# Minibinder mutations at a strand-and-loop surface of 7,8-dihydroneopterin aldolase

The binder covers a patch of bacterial 7,8-dihydroneopterin aldolase where strands meet loops and helices, mixing nonpolar side chains with amides and histidines. All structures and effects on binding here come from computation, not experiment.

Target sequence: MDTRDDIGHIRLSGITAIGHHGVLDSEKQNGQPFVVDVDLSVPLETRSDQLSDTVNYAVLAQGVVEEIQGEPVDLIETLAGRIADRCLAAAGTTPSVGQAVEVTVHKPHAPVGVTLSDVAIVIRRNRTCQ

Starting binder, 77 residues: MFLWFMYFDEDGKRKFARIEAESLEELKEKARAFVRENPDAKLLLSSKNAREIKGRPTRRLNGNFTPEEARAYIESL

Computed backbone of the complex, before any changes:
């Protein structure tokens, strides 16, 4: 009997760093804050009490910061996709049933030419066994 | 030249501010005023810090400074 029957959610909220993603020269030069939320769905091992049997959420958060601070991309959709892939990779190299990630990337200072409080994109990515 | 700060308002909501100046003297003065008014402010990025670490233009080095570290950095400008 597989002891990883439980599908759990590991949620990281408000991961914040300055990134230089964007199509505009001002975004590339000045940077802007990015705030990232992650909801990672994975089978959870709740009985072994072993770090090696679960996702290390500190490593997960550090990886998200690295993507925000990494090589600039033009679209936050691209950034969100990279973050999603990074999070799924942190969950393990072997696909499991029920692995998925939801990534929200916020640009609270996006220079969009109208008054608004936030621009965000949400991506949901399922890890496929194929 | 500029600094990006993160701070919290009276309702606990996360806020961001970009402090910009044309000279180091002006930047330092503005930054001192900002952190005096916002003692919880963290420094997320300094445009000077990226150049000072040795002109690595392909990776802009972000400071993730605590409020105490941010004030020390400002005094070092």

The target's strands present T16, I18, P33 and V35, bordered by loop residues H20, P108 and H109 and helical K28, Q29 and N30. The starting binder, our first lead, meets them mainly with strand residues, including F2, W4, F16 and L44.

## 1. W4F, F16M, L44F

Given W4F, F16M and L44F, the model expects greatly diminished binding. In the current lead, binder W4 spans target I18, G31, Q32, P33 and H109 and hydrogen-bonds to the backbone of target N30. Binder F16 covers target T16, P33, V35, P108 and H109, while binder L44 meets target I18. With all three strand positions changed, no reliable pose emerges, and blame cannot be apportioned.

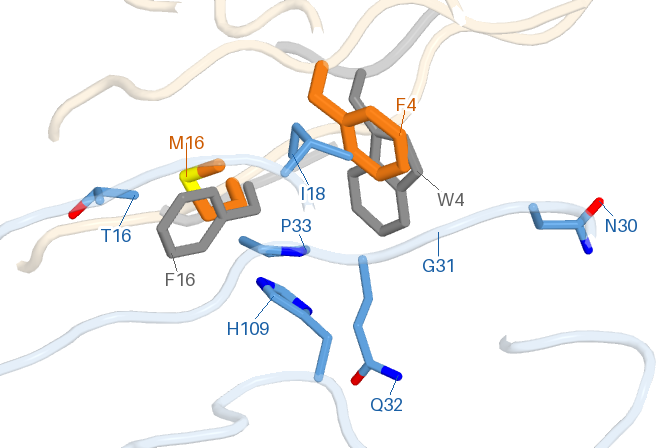
W4F and F16M near target T16, I18, P33 and H109, with old side chains gray, new ones orange and target residues blue. In every panel, a dashed line is a polar contact in that particular model; the text goes by what most predictions agree on, which may be fewer bonds.

## 2. R14E, R18E, L45F

This candidate carries R14E, R18E and L45F, and the predicted verdict is strongly destabilizing for binding. Binder R18 loses the group that hydrogen-bonds to target N30, a second strand arginine also reverses charge, and a ring replaces the loop leucine against target I18. Any of these could explain why the model cannot place the binder with confidence.

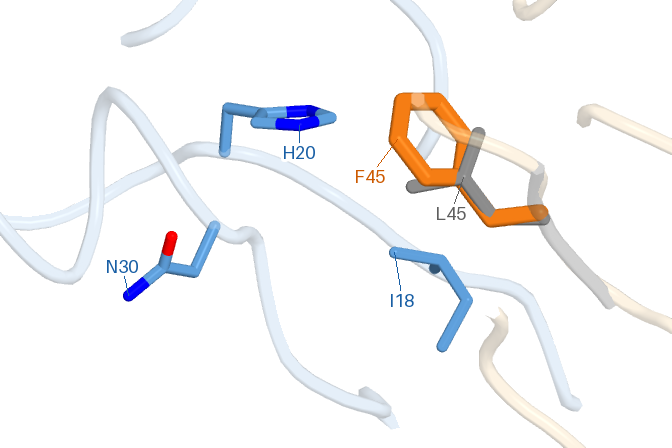
L45F, overlaid on the earlier pose, near target I18, H20 and N30.

## 3. F2Y, W4R, N62Y

For F2Y, W4R and N62Y, the computed verdict is a large loss. Binder F2 normally rests on target N30, and binder N62 only grazes target Q69. The pose becomes uncertain. Trading the broad W4 ring for a flexible, charged chain is a plausible cause, though not an isolated one.

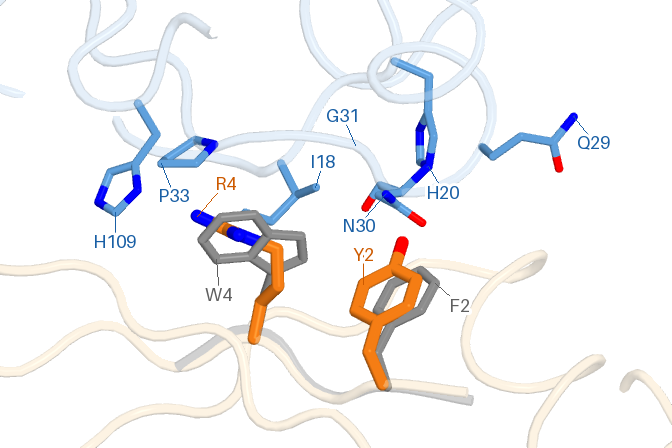
W4R and F2Y, overlaid on the earlier pose, near target I18, N30, P33 and H109.

## 4. W4E

In the W4E candidate, the predicted interaction is severely weakened. This mutation alone leaves no dependable pose. Glutamate probably cannot replace the indole's broad contact with target I18, P33 and H109, and burying its charge there would be costly.

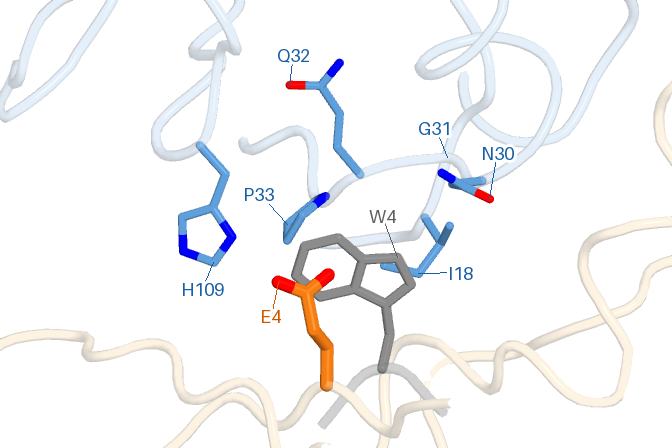
W4E near target I18, N30, P33 and H109.

## 5. L45A

Following L45A, the complex shows essentially unchanged predicted binding. Alanine still reaches target I18, although binder F2 loses contact with target N30. This loop position seems not to need leucine's bulk. The starting design remains the current lead.

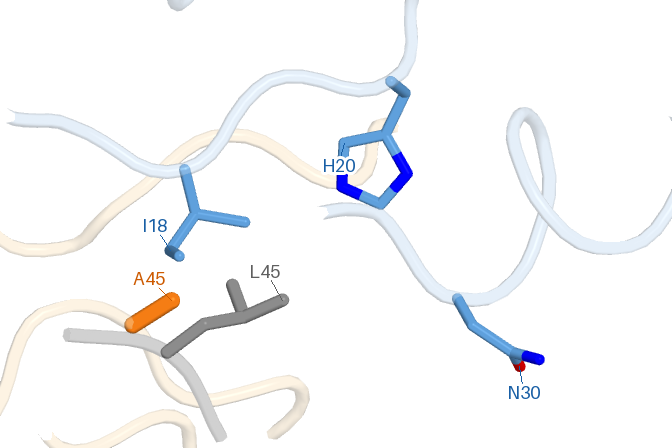
L45A near target I18, H20 and N30.

## 6. F16L, L45V, E52K

Compared with the current lead, the binder carrying F16L, L45V and E52K shows a predicted gain in affinity. Binder E52, in the second helix, has no steady target contact, whereas lysine lies against target Q29 and hydrogen-bonds to its backbone and to target N30. Binder L16 keeps only target P33 and H109, and binder V45 only brushes target I18 and Q69.

The pose shifts. Binder S46 now meets target I18 and hydrogen-bonds to target H20, binder R14 settles on target V35, and binder W4 releases target N30, G31 and Q32. The new polar contacts may outweigh the lost packing, but no mutation earns sole credit. All three carry forward.

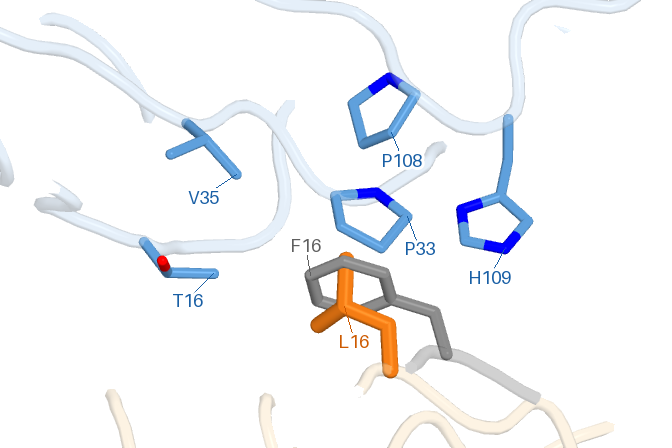
F16L near target T16, P33, V35, P108 and H109.

## 7. S46D

Given S46D, the model expects roughly unaltered binding. Aspartate retains this loop position's contact with target I18 and hydrogen bond to target H20, and adds packing against that histidine. Binder L44 gains target T16 and P33, while binder K48 loses target Q29. These changes may cancel, and serine stays.

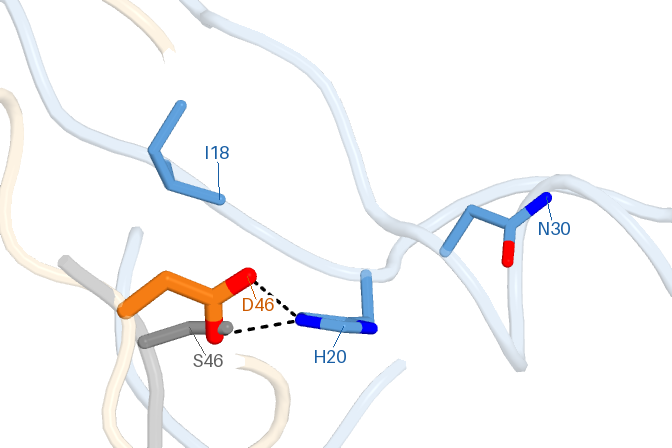
S46D near target I18, H20 and N30.

## 8. F2H, W4Y, L16W

The mutations here are F2H, W4Y and L16W, with a predicted verdict of destabilizing for binding. Binder H2 still touches target N30, and binder W16 extends to target T16, V35 and P108. However, binder Y4 trades target I18 for Q32, and binder K48 loses target H20, K28 and Q29. Wider coverage at one position apparently fails to repay the losses elsewhere.

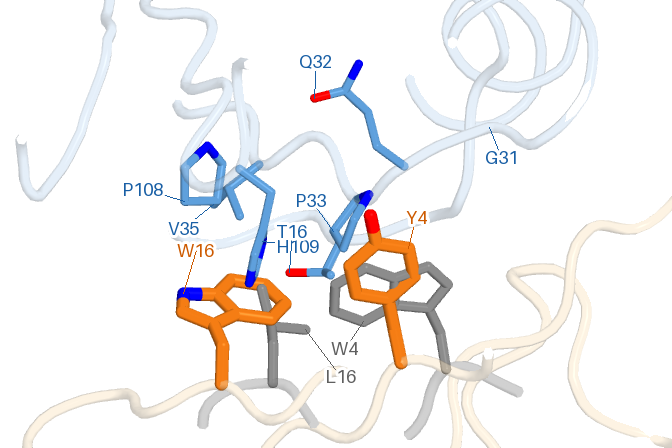
W4Y and L16W near target T16, Q32, P33, V35, P108 and H109.

## 9. K52D

For K52D, the computed verdict is a large loss. No convincing pose remains. Aspartate is short and cannot donate lysine's hydrogen bond to the backbone carbonyl of target Q29. The starting design docks with glutamate here, so the dependence on lysine probably belongs to the shifted pose.

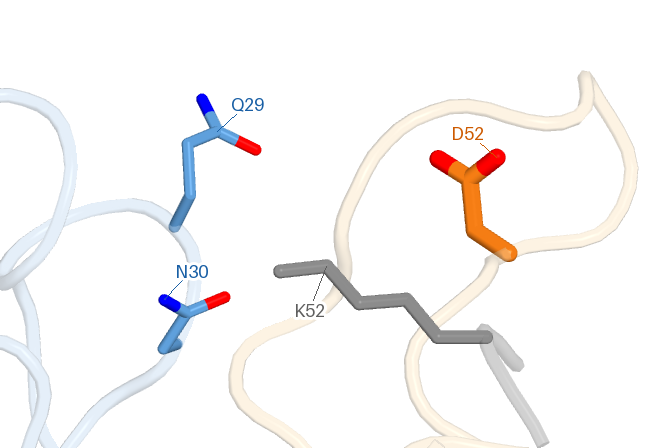
K52D, overlaid on the earlier pose, near target Q29 and N30.

## 10. S46Q

In the S46Q candidate, the predicted interaction is weakened. Glutamine loses the hydrogen bond to target H20 and only skims target I18 and N30. The binder moves, and its K48 and K52 lose their bonds to the backbone of target K28 and Q29. Glutamine may be too long for a space that accepts serine or aspartate.

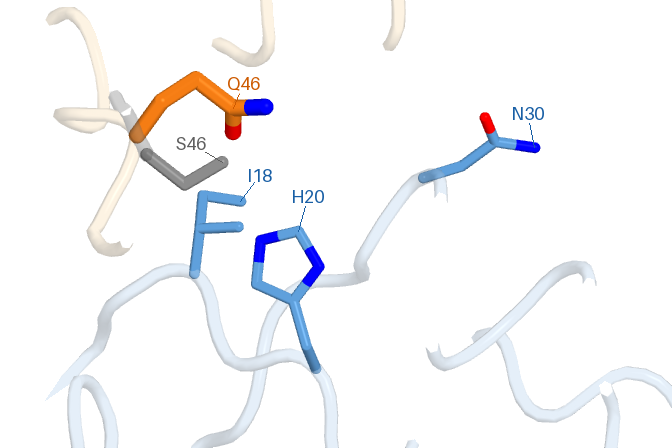
S46Q near target I18, H20 and N30.

## 11. K54S

Following K54S, the complex shows improved predicted binding. Neither residue at this second-helix position touches the target steadily, so contacts do not explain the gain. This candidate becomes the current lead.

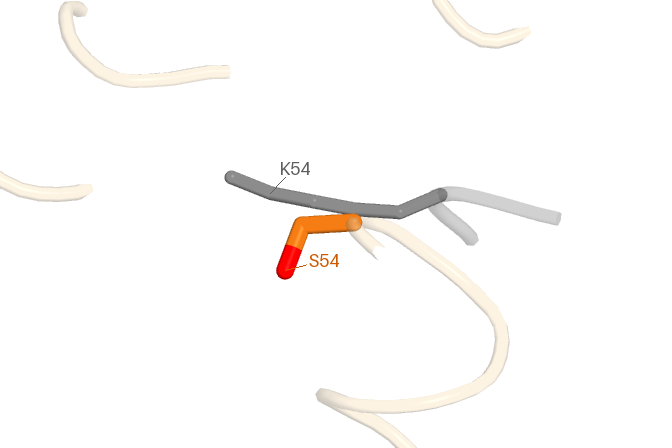
K54S, with no target residue close enough to draw.

## 12. W4Y, K52S, N62T

Compared with the current lead, the binder carrying W4Y, K52S and N62T shows a large predicted loss of affinity. The model finds no trustworthy arrangement. Tyrosine shrinks the ring covering target I18, P33 and H109, and serine probably cannot reach the backbone of target Q29. Binder N62 is peripheral to begin with, but the three effects cannot be separated.

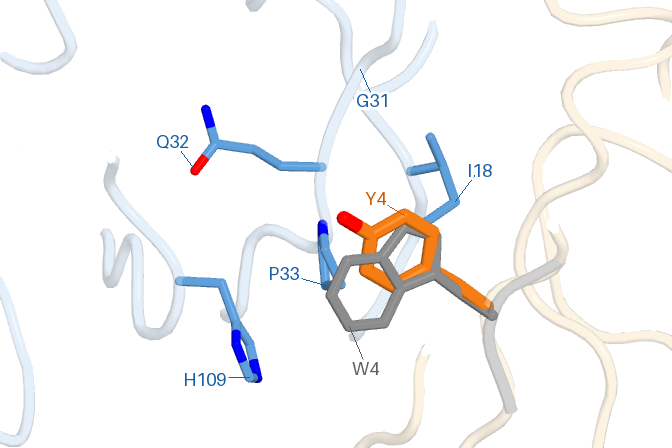
W4Y, overlaid on the earlier pose, near target I18, P33 and H109.

## 13. S46D

Given S46D, now alongside K54S, the model expects improved binding. Aspartate again keeps target I18 and both packs against and hydrogen-bonds to target H20, while binder N49 loses a bond to the backbone of target N30. A short carboxylate plausibly suits the histidine, but the same local contacts bring no gain in candidate 7, so the benefit seems to depend on context. The mutation carries forward.

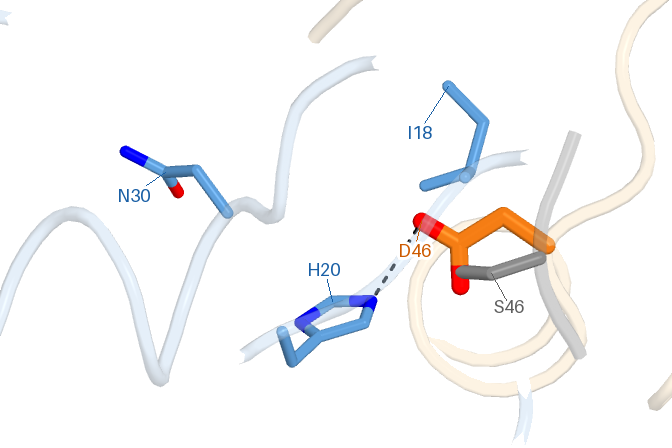
S46D near target I18, H20 and N30.

## 14. V45I, D46F, N62Y

This candidate combines V45I, D46F and N62Y, and the predicted verdict is strongly destabilizing for binding. Its placement is unresolved. Phenylalanine cannot keep aspartate's hydrogen bond to target H20 and may crowd it. The other mutations enlarge loop residues that hardly reach the target, and they could also contribute.

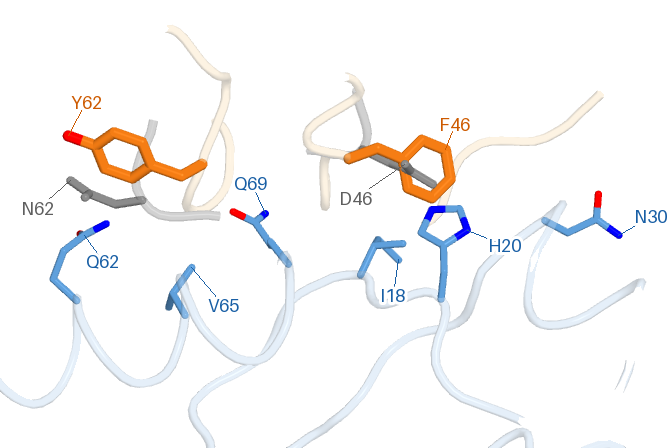
D46F and N62Y near target I18, H20, N30, Q62, V65 and Q69.

## 15. K15R

For K15R, the computed verdict is neutral. This strand position keeps its positive charge and makes no lasting target contact either way. The current lead retains lysine.

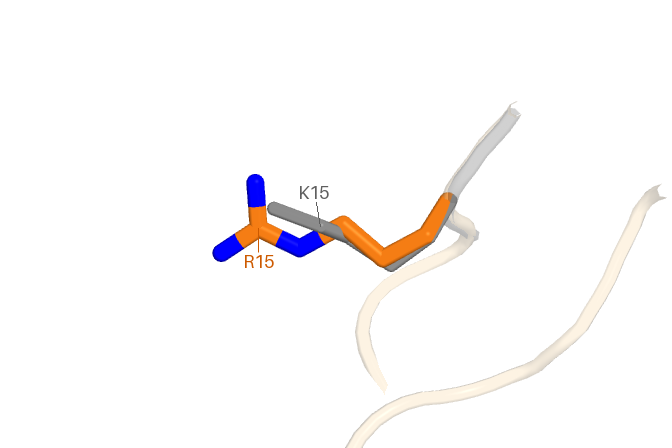
K15R, with no target residue close enough to draw.

## 16. F2Y, R14M, L44F

In the candidate with F2Y, R14M and L44F, the predicted interaction is severely weakened. In the current lead, binder F2 meets target N30, binder R14 meets target V35, and binder L44 fits against target T16, I18 and P33. The mutant has no credible pose. A rigid ring may fit poorly in leucine's place, although L44F is never tested alone.

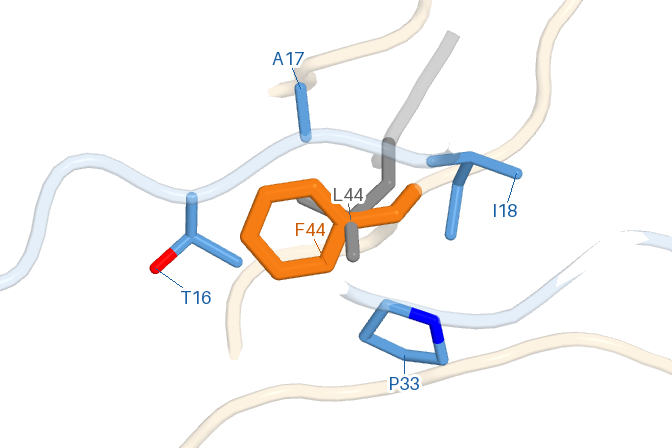
L44F near target T16, A17, I18 and P33.

## The final design and what the target favors

Candidate 13 is the best overall, carrying F16L, L45V, S46D, E52K and K54S. Its modelled interface is confident, and its predicted binding is far better than the starting design's.

Final binder: MFLWFMYFDEDGKRKLARIEAESLEELKEKARAFVRENPDAKLLVDSKNARKISGRPTRRLNGNFTPEEARAYIESL

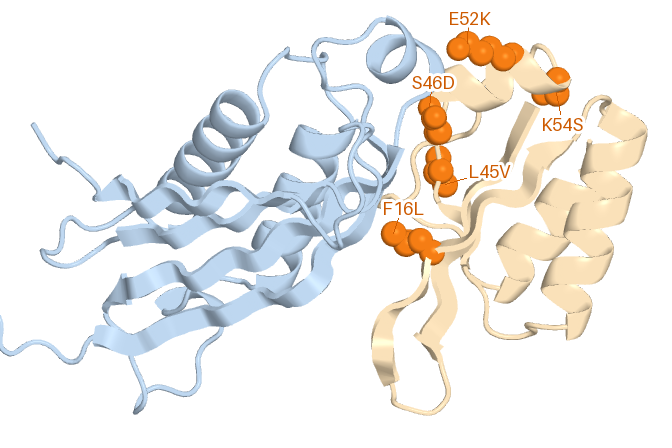
The final complex, with the target pale blue, the binder pale orange and side chains that differ from the start as orange spheres.

The predictions favor nonpolar cover over target T16, I18, P33 and H109, supplied by binder W4, M6, L16 and L44. Every candidate replacing W4 fares worse, though only glutamate is tested alone. Binder F2 and R14 flank this core, against target N30 and V35.

At the polar edge, the predictions favor a short hydrogen-bonding residue at binder position 46, facing target H20, and long donors, binder K48 and K52, reaching the backbone of target K28 and Q29. Binder position 45 can be small, and serine is preferred to lysine at binder position 54 for reasons the contacts leave open.

The clearest things to avoid in the binder are glutamate at 4, aspartate at 52 and glutamine at 46. New aromatic rings at 44 through 46 are also suspect, on the weaker evidence of combined mutations.